The target is a GIY-YIG domain-containing protein from Sphingobacterium: MKHSVYIITDSNRAYLEVGYCTDITNRLHEIKNSATILFGKATKLSNIVYIANFQTQNEAKQRQQELQQFTRMQRERIIRMKNPNWLNLVPLTSPIETKKVVVYA

The starting binder is a nanobody, numbered sequentially along its chain: QVQLVESGGGSVQAGGSLRLSCAASGSTFSSSFVGWYRQAPGKQRELVAAISFDGTTRYADFVKGRFTISRDNAKNTVYLQMNSLKPEDTAVYYCKAFPLFLSSPGDKGSYWGQGTQVTVSS

Predicted complex (target, then binder):
């Protein structure tokens, strides 16, 4: 099982949010789908600009806790070290169904 | 594990007000999308209001300015202030959270509360 710690951002880099998952592609689909269902529009948080993978949950939790304590400047530094151009490291290639407001259960 | 607890439901006469609360444990609402839903007997569950981590809100058309969703991140709670209640607002009200940050491999992508009954009599 792959344990991933990531930083997700918006196009203006106003938010640098640290997250954890075991399937980054599926997680990104979940975030985008939930925003579309709830607000009728794409979420601002769409770009994965940092990702680190671990074989154990304990390693990932330690890294997640470390990054969560980082200041914005510290988060920007680790992004620039591995991703100096701030590219989206996990572009979605799967289709996403176009949504209308629907009843959820 | 994340748990959501709704409170504030009850019975009220038409024209009255209620304030629903949804408190989270095991995760924070500061980085979550949160929605209030309702389900009347024999009807499908429908969205009432939603709030994003950045404060963006959305309301169903039937709300017509009567309800206000808000969040208090310090209390890890999302509220639904319901004013000018009508008998057709009678339903079980549920909150649903989509936390942006999962805390373990077994975490689901979203969570429902157990619901709180709202009854509006004429």
């Amino acid at each position: 099982m792959k344990h991933s710690v990531y930083i997700i951002t918006d196009s203006n880099r106003a938010y640098l949010e640290v997250g954890y998952c075991t399937d980054i592609t599926n997680r990104l689909h979940e975030i985008k789908n939930s925003a579309t269902i709830l607000f009728g529009k794409a979420t601002k948080l769409s770009n994965i600009v940092y990702i680190a993978n671990f074989q154990t949950q304990n390693e990932a939790k330690q890294r997640q806790q470390e990054l969560q304590q980082f200041t914005r400047m510290q988060r920007e530094r680790i992004i620039r070290m591995k991703n100096p151009n701030w590219l989206n490291l996990v572009p979605l290639t799967s289709p996403i169904e176009t949504k209308k407001v629907v009843v959820y259960a | 594990q994340v748990q959501l607890v709704e409170s504030g439901g009850g019975s009220v006469q038409a024209g009255g007000s209620l304030r629903l609360s949804c408190a989270a444990s095991g995760s924070t609402f500061s980085s979550s999308f949160v929605g209030w839903y309702r389900q009347a007997p024999g009807k499908q569950r429908e969205l009432v209001a939603a709030i994003s981590f950045d404060g963006t809100t959305r309301y169903a058309d039937f709300v017509k300015g009567r309800f206000t969703i808000s969040r208090d991140n310090a209390k890890n709670t999302v509220y639904l202030q319901m004013n000018s209640l009508k008998p057709e607002d009678t339903a079980v009200y549920y909150c649903k959270a989509f936390p942006l940050f999962l805390s373990s491999p077994g975490d689901k992508g979203s969570y429902w509360g157990q619901g709180t009954q709202v009854t509006v009599s004429s």

The target offers a greasy helical patch at L38 and F39, neighbouring loops bearing Y15, K41, K44 and L45, and a strand from E17 to C21 near helical R27. The nanobody's CDR1 and CDR2 cover the patch and loops, while CDR3 reaches the strand. All structures and binding effects here are model predictions, not experimental findings. Each trial makes swaps in the parent, the best binder so far.

Trial 1 is F33->W/L100->E/F101->L/P105->T, and I'd call it a heavy loser for predicted binding. No reliable pose emerges. In the parent, F33 rests on the target's L38 and F39, and L100 on its I31. A bulkier ring and a charge could each upset those nonpolar contacts.

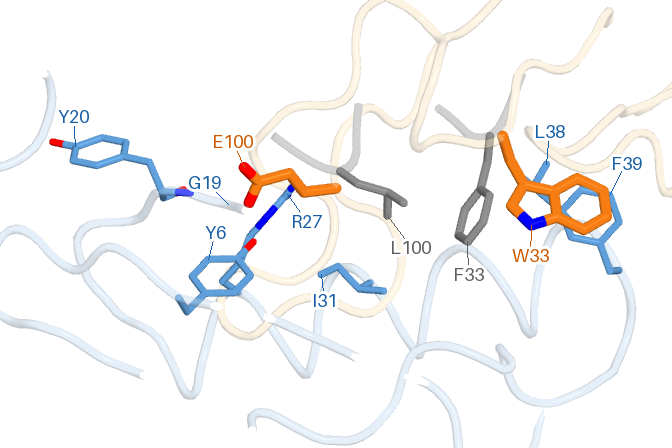
F33->W and L100->E are overlaid on the parent's pose near target Y6, R27, I31, L38 and F39, with old side chains gray, new ones orange and target residues blue. In every panel, a dashed line is a polar contact in that particular model; a bond that most other predictions lack is treated as absent in the text.

In trial 2, F33->W/R58->Y/L100->A/S104->H behaves as a badly compromised binder in the model, again without a trustworthy pose. Alanine would remove most of the side chain touching target I31, and tryptophan may crowd the patch, but I can't separate these effects.

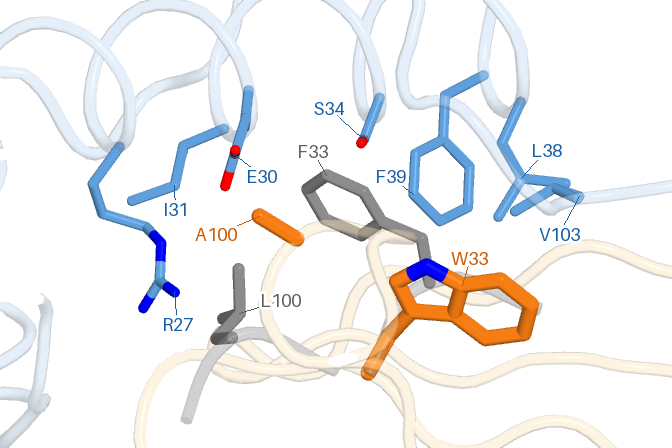
F33->W and L100->A are shown with target R27, I31, L38 and F39.

Here's my read on trial 3, I51->V/D54->E/F98->R/L102->Y: probably a loss in predicted affinity. The pose is uncertain. Arginine at 98 would put a positive charge near target R27, and glutamate lengthens the side chain that forms a salt bridge with target K44.

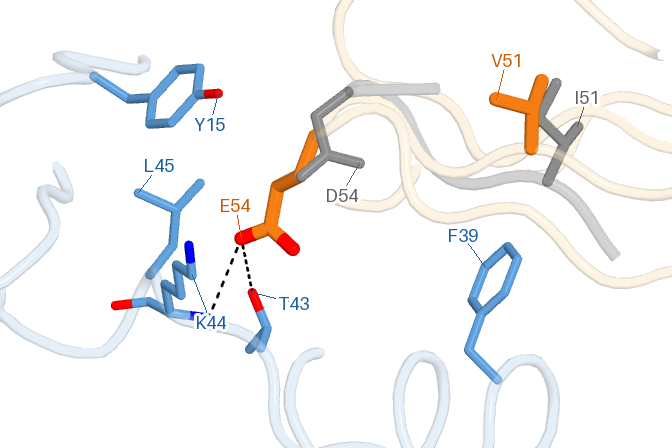
D54->E and I51->V are shown with target Y15, F39 and K44.

With F33->V/F98->V/L100->F in trial 4, predicted binding goes down sharply. All three stay hydrophobic, yet no dependable pose results. The parent's side chains here all lie against the target's helical surface, so I suspect shape matters as well as greasiness.

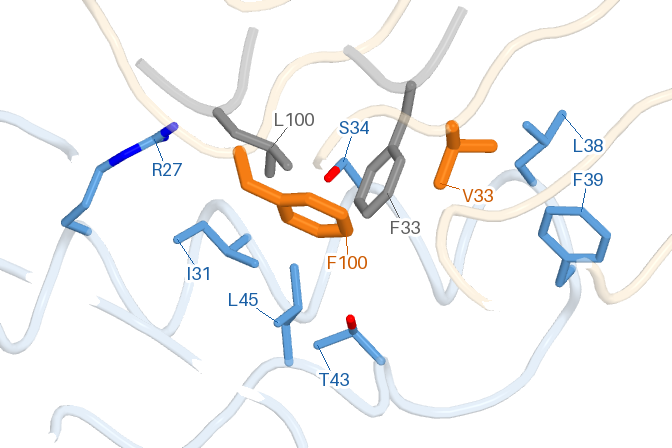
L100->F and F33->V are shown with target R27, I31, L38 and F39.

Trial 5 is A50->V/I51->L/F98->G/P105->L, which I'd call a big loser for modelled binding. The model cannot place it with confidence. Glycine strips away the ring lying along target R27 to S34, and replacing the proline against target Y20 may loosen CDR3.

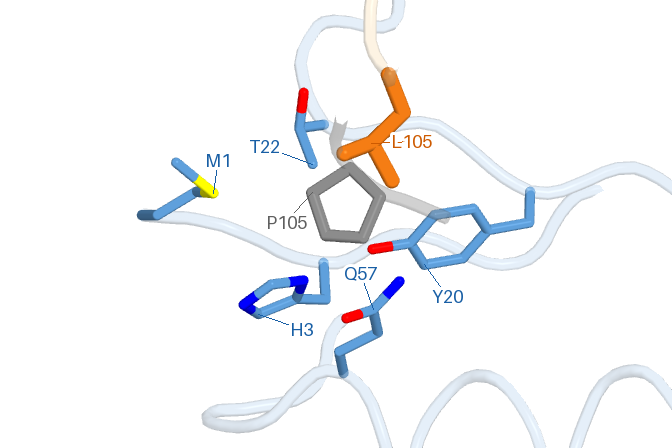
P105->L is shown with target Y20, T22 and Q57.

In trial 6, T56->D/R58->N/P99->A behaves as an improved binder in the prediction and becomes the parent. T56 only grazed target K41, whereas aspartate forms a salt bridge with it. N58 keeps arginine's hydrogen bond to the target's L38 backbone, and A99 keeps the backbone bond to target R27. The binder's framework L47 also gains contact with L38. My guess is that adding an acid and removing a positive charge suits this lysine-bearing edge.

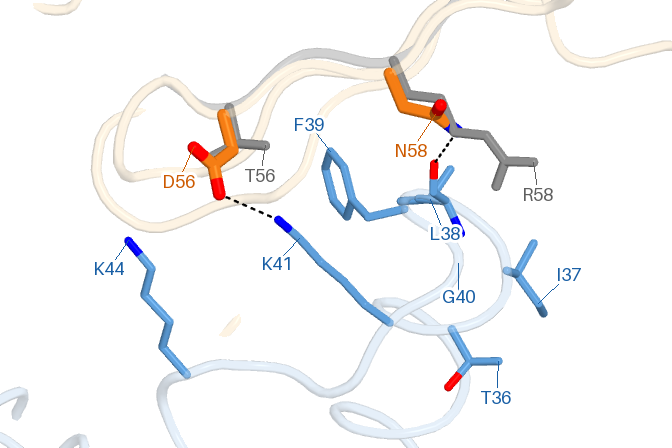
R58->N and T56->D are shown with target L38, F39, K41 and K44.

My read on trial 7, S31->F/F98->I/S104->H/G109->Y, is a probable gain in computed affinity, and all four swaps carry forward. S31 had no lasting contact, but phenylalanine reaches target Y15, E17 and L45. Y109 lies against target R27 and hydrogen-bonds to its Y20 backbone, where glycine offered almost nothing. I98 touches less than the old ring and H104 makes no consistent contact, so the new aromatics are the likelier contributors.

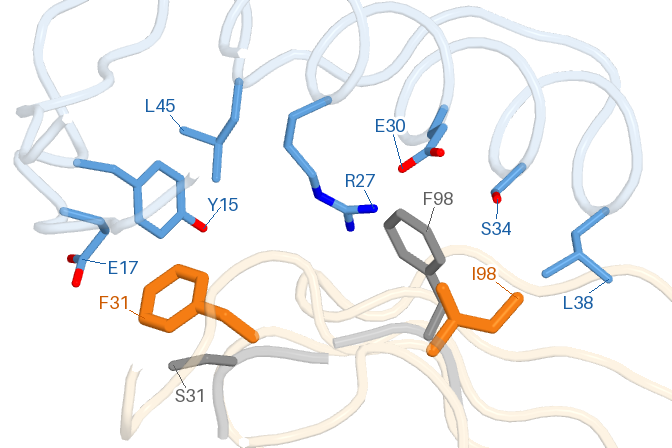
F98->I and S31->F are shown with target Y15, E17, R27, S34 and L45.

With D56->S/P105->G/Y109->G in trial 8, predicted binding falls steeply. Serine gives up the salt bridge to target K41, G105 loses proline's contact with target Y20, and G109 loses both tyrosine interactions. Binder A99 also lets go of target R27. Small side chains seem to leave too little holding on.

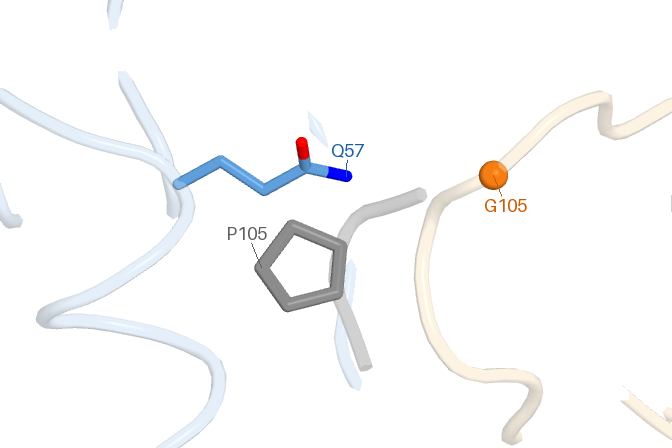
P105->G is shown with target Q57, the old binder overlaid on the new pose.

Trial 9 is F33->L/F101->Y/L102->V/D107->E. I'd call it a winner for predicted binding, and it becomes the parent. L33 covers the same target residues as phenylalanine did. Y101 stays along the target strand and adds a hydrogen bond to E17. V102 pairs backbone to backbone with target Y20, replacing a backbone bond to its Q64, while E107 stays clear of the interface. Better polar pairing along the strand is a plausible explanation.

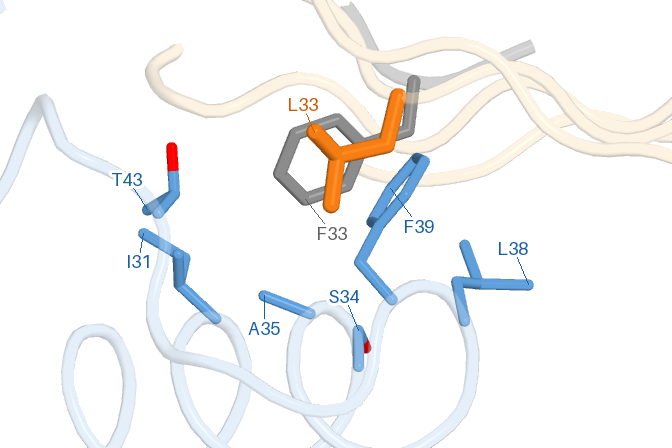
F33->L is shown with target S34, A35, L38 and F39.

In trial 10, L33->H/L100->R/Y101->W/Y109->R comes out as a severely compromised binder in the model, with no credible pose. Both arginines would sit near target R27, and histidine brings polarity to the greasy patch. Tryptophan also lacks the hydroxyl that probably bonds to target E17.

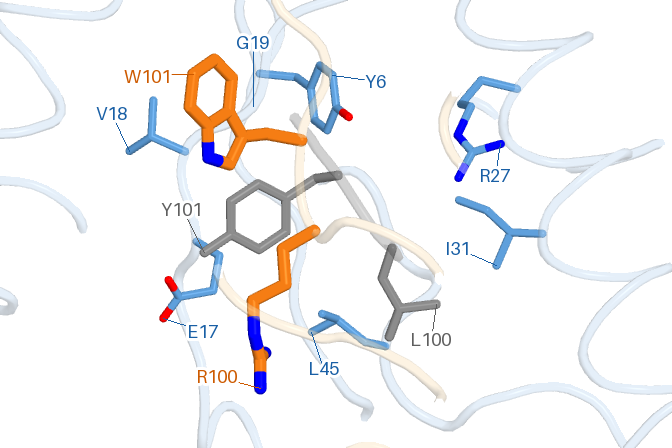
Y101->W and L100->R are overlaid on the parent's pose near target E17, G19, R27 and L45.

My read on trial 11, L33->Q/A50->P/I51->Y/S103->R, is probably a large loss in predicted affinity. The pose is unresolved. Binder L33 and A50 both meet target L38 and F39; glutamine would put an amide there, and proline may distort the nanobody's own strand.

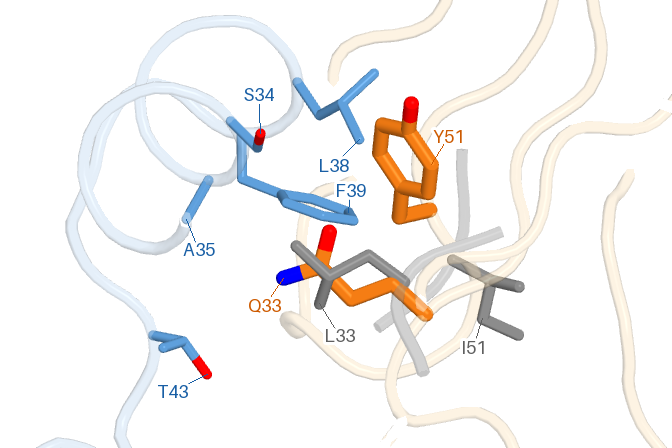
L33->Q and I51->Y are overlaid on the parent's pose near target A35, L38 and F39.

With L33->V/A99->S/S103->V in trial 12, modelled binding drops a long way. Valine at 33 holds only target F39, losing S34, A35 and L38, presumably because it is too short. S99 loses the backbone bond to target R27. V103 gains backbone bonds to target Y20 and Q64, apparently without making up the difference.

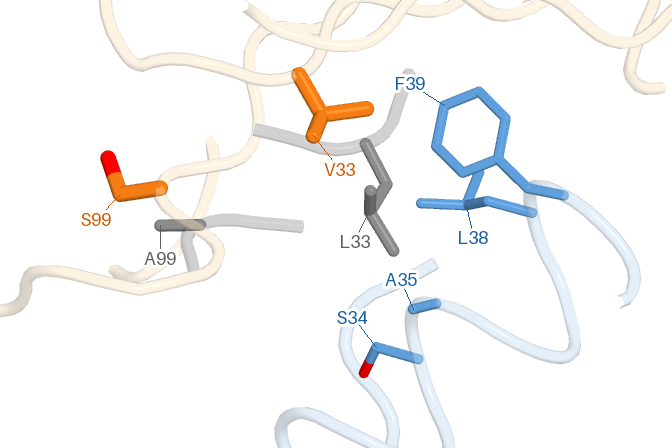
L33->V and A99->S are shown with target S34, A35, L38 and F39.

Trial 13 is F31->Y/N58->W/S103->R, which I'd call a major loser for computed binding. Without a settled pose I can only speculate. Tryptophan may be too bulky where N58 bonds to the target's L38 backbone, and the added hydroxyl at 31 may fit poorly by target Y15 and E17.

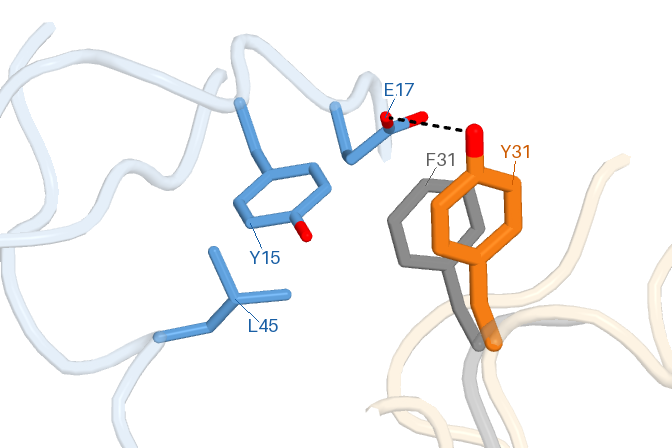
F31->Y is shown with target Y15, E17 and L45.

In trial 14, F31->T/D56->T/H104->S is predicted to behave as a much weaker binder. T31 leaves target Y15 and merely brushes E17, while T56 forfeits the salt bridge to target K41. Binder V102 also loses its pairing with target Y20. Position 104 makes little contact either way, so I suspect the missing ring and charge.

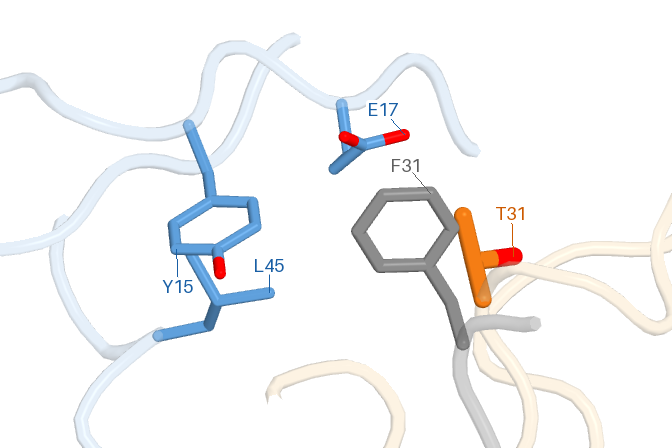
F31->T is shown with target Y15, E17 and L45.

Here's my read on trial 15, F31->N/S52->T/L100->A/Y109->W: probably a steep loss in modelled affinity. No convincing pose appears. The swaps remove the ring against target Y15, shorten the leucine touching its L45, and replace the tyrosine bonded to its Y20 backbone. Any of these could matter.

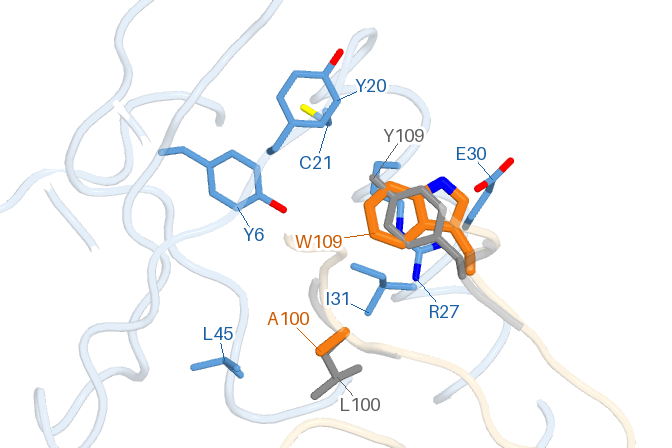
Y109->W and L100->A are overlaid on the parent's pose near target Y20, R27 and L45.

With D54->V/N58->S/V102->G/S103->G in trial 16, predicted binding goes far down. The pose shifts. V54 exchanges the salt bridge to target K44 for contact with Y15, and binder F31 comes away from target Y15 and E17. S58 keeps its hydrogen bond, but pairing with target Y20 moves from binder position 102 to 103. Adjacent glycines may let CDR3 slip.

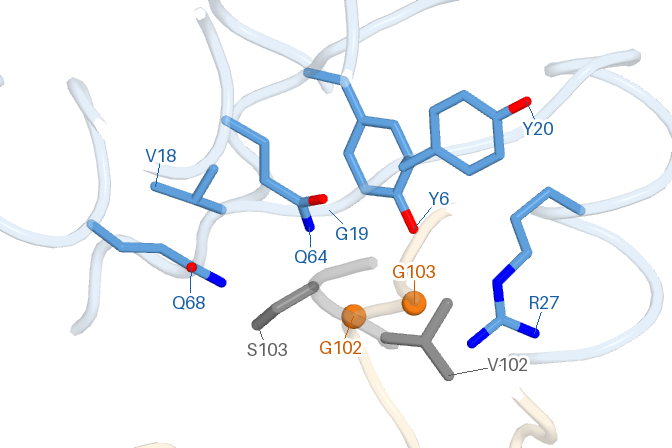
V102->G and S103->G are shown with target Y20, R27 and Q64.

Trial 17 is D56->A/P105->L/Y109->F, and I'd call it a heavy loser for predicted binding. The pose is unreliable. Alanine cannot form the salt bridge to target K41, leucine replaces the proline against target Y20, and phenylalanine lacks the hydroxyl that likely bonds to that residue's backbone.

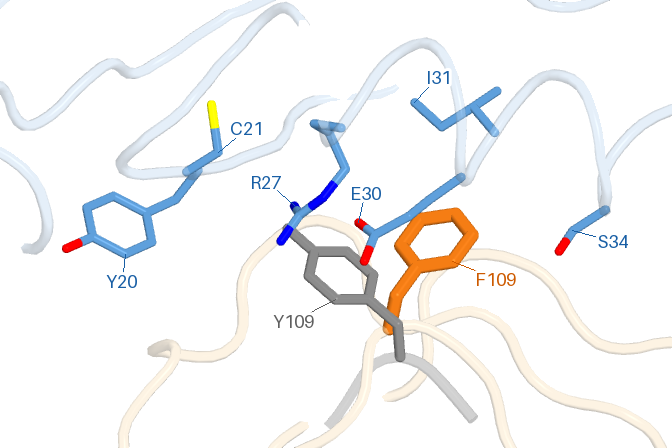
Y109->F is shown with target Y20, C21 and R27.

The best design overall is that of trial 9, which also carries the swaps from trials 6 and 7. It has a confidently modelled interface and is predicted to bind far better than the start: QVQLVESGGGSVQAGGSLRLSCAASGSTFSFSLVGWYRQAPGKQRELVAAISFDGDTNYADFVKGRFTISRDNAKNTVYLQMNSLKPEDTAVYYCKAIALYVSHPGEKYSYWGQGTQVTVSS

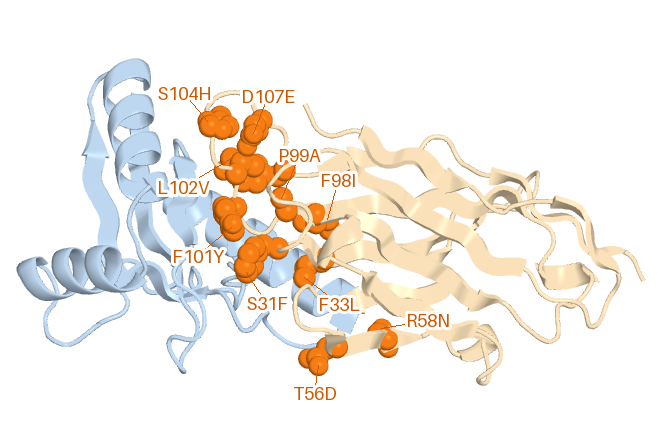
The final complex has the target in pale blue, the binder in pale orange, and side chains that differ from the start as orange spheres.

Since every trial combines swaps, the preferences at individual positions are inferences. Over target L38 and F39, the predictions favor leucine or phenylalanine at binder position 33, supported by L47, small A50 and S52, and the hydrogen bond from N58. Beside the target's loops, they favor rings at 31 and 53 against Y15, leucine at 100 against L45, and aspartates at 54 and 56 for K44 and K41. Along the target strand, they favor tyrosines at 101 and 109 for both surface contact and hydrogen bonding, V102 pairing with Y20, and proline at 105, with the backbone of A99 holding target R27.

The predictions argue against polar, short or oversized side chains at binder position 33, replacing L100 or P105, and neutralizing either aspartate. They also disfavor new arginines near target R27 and extra glycines in CDR3.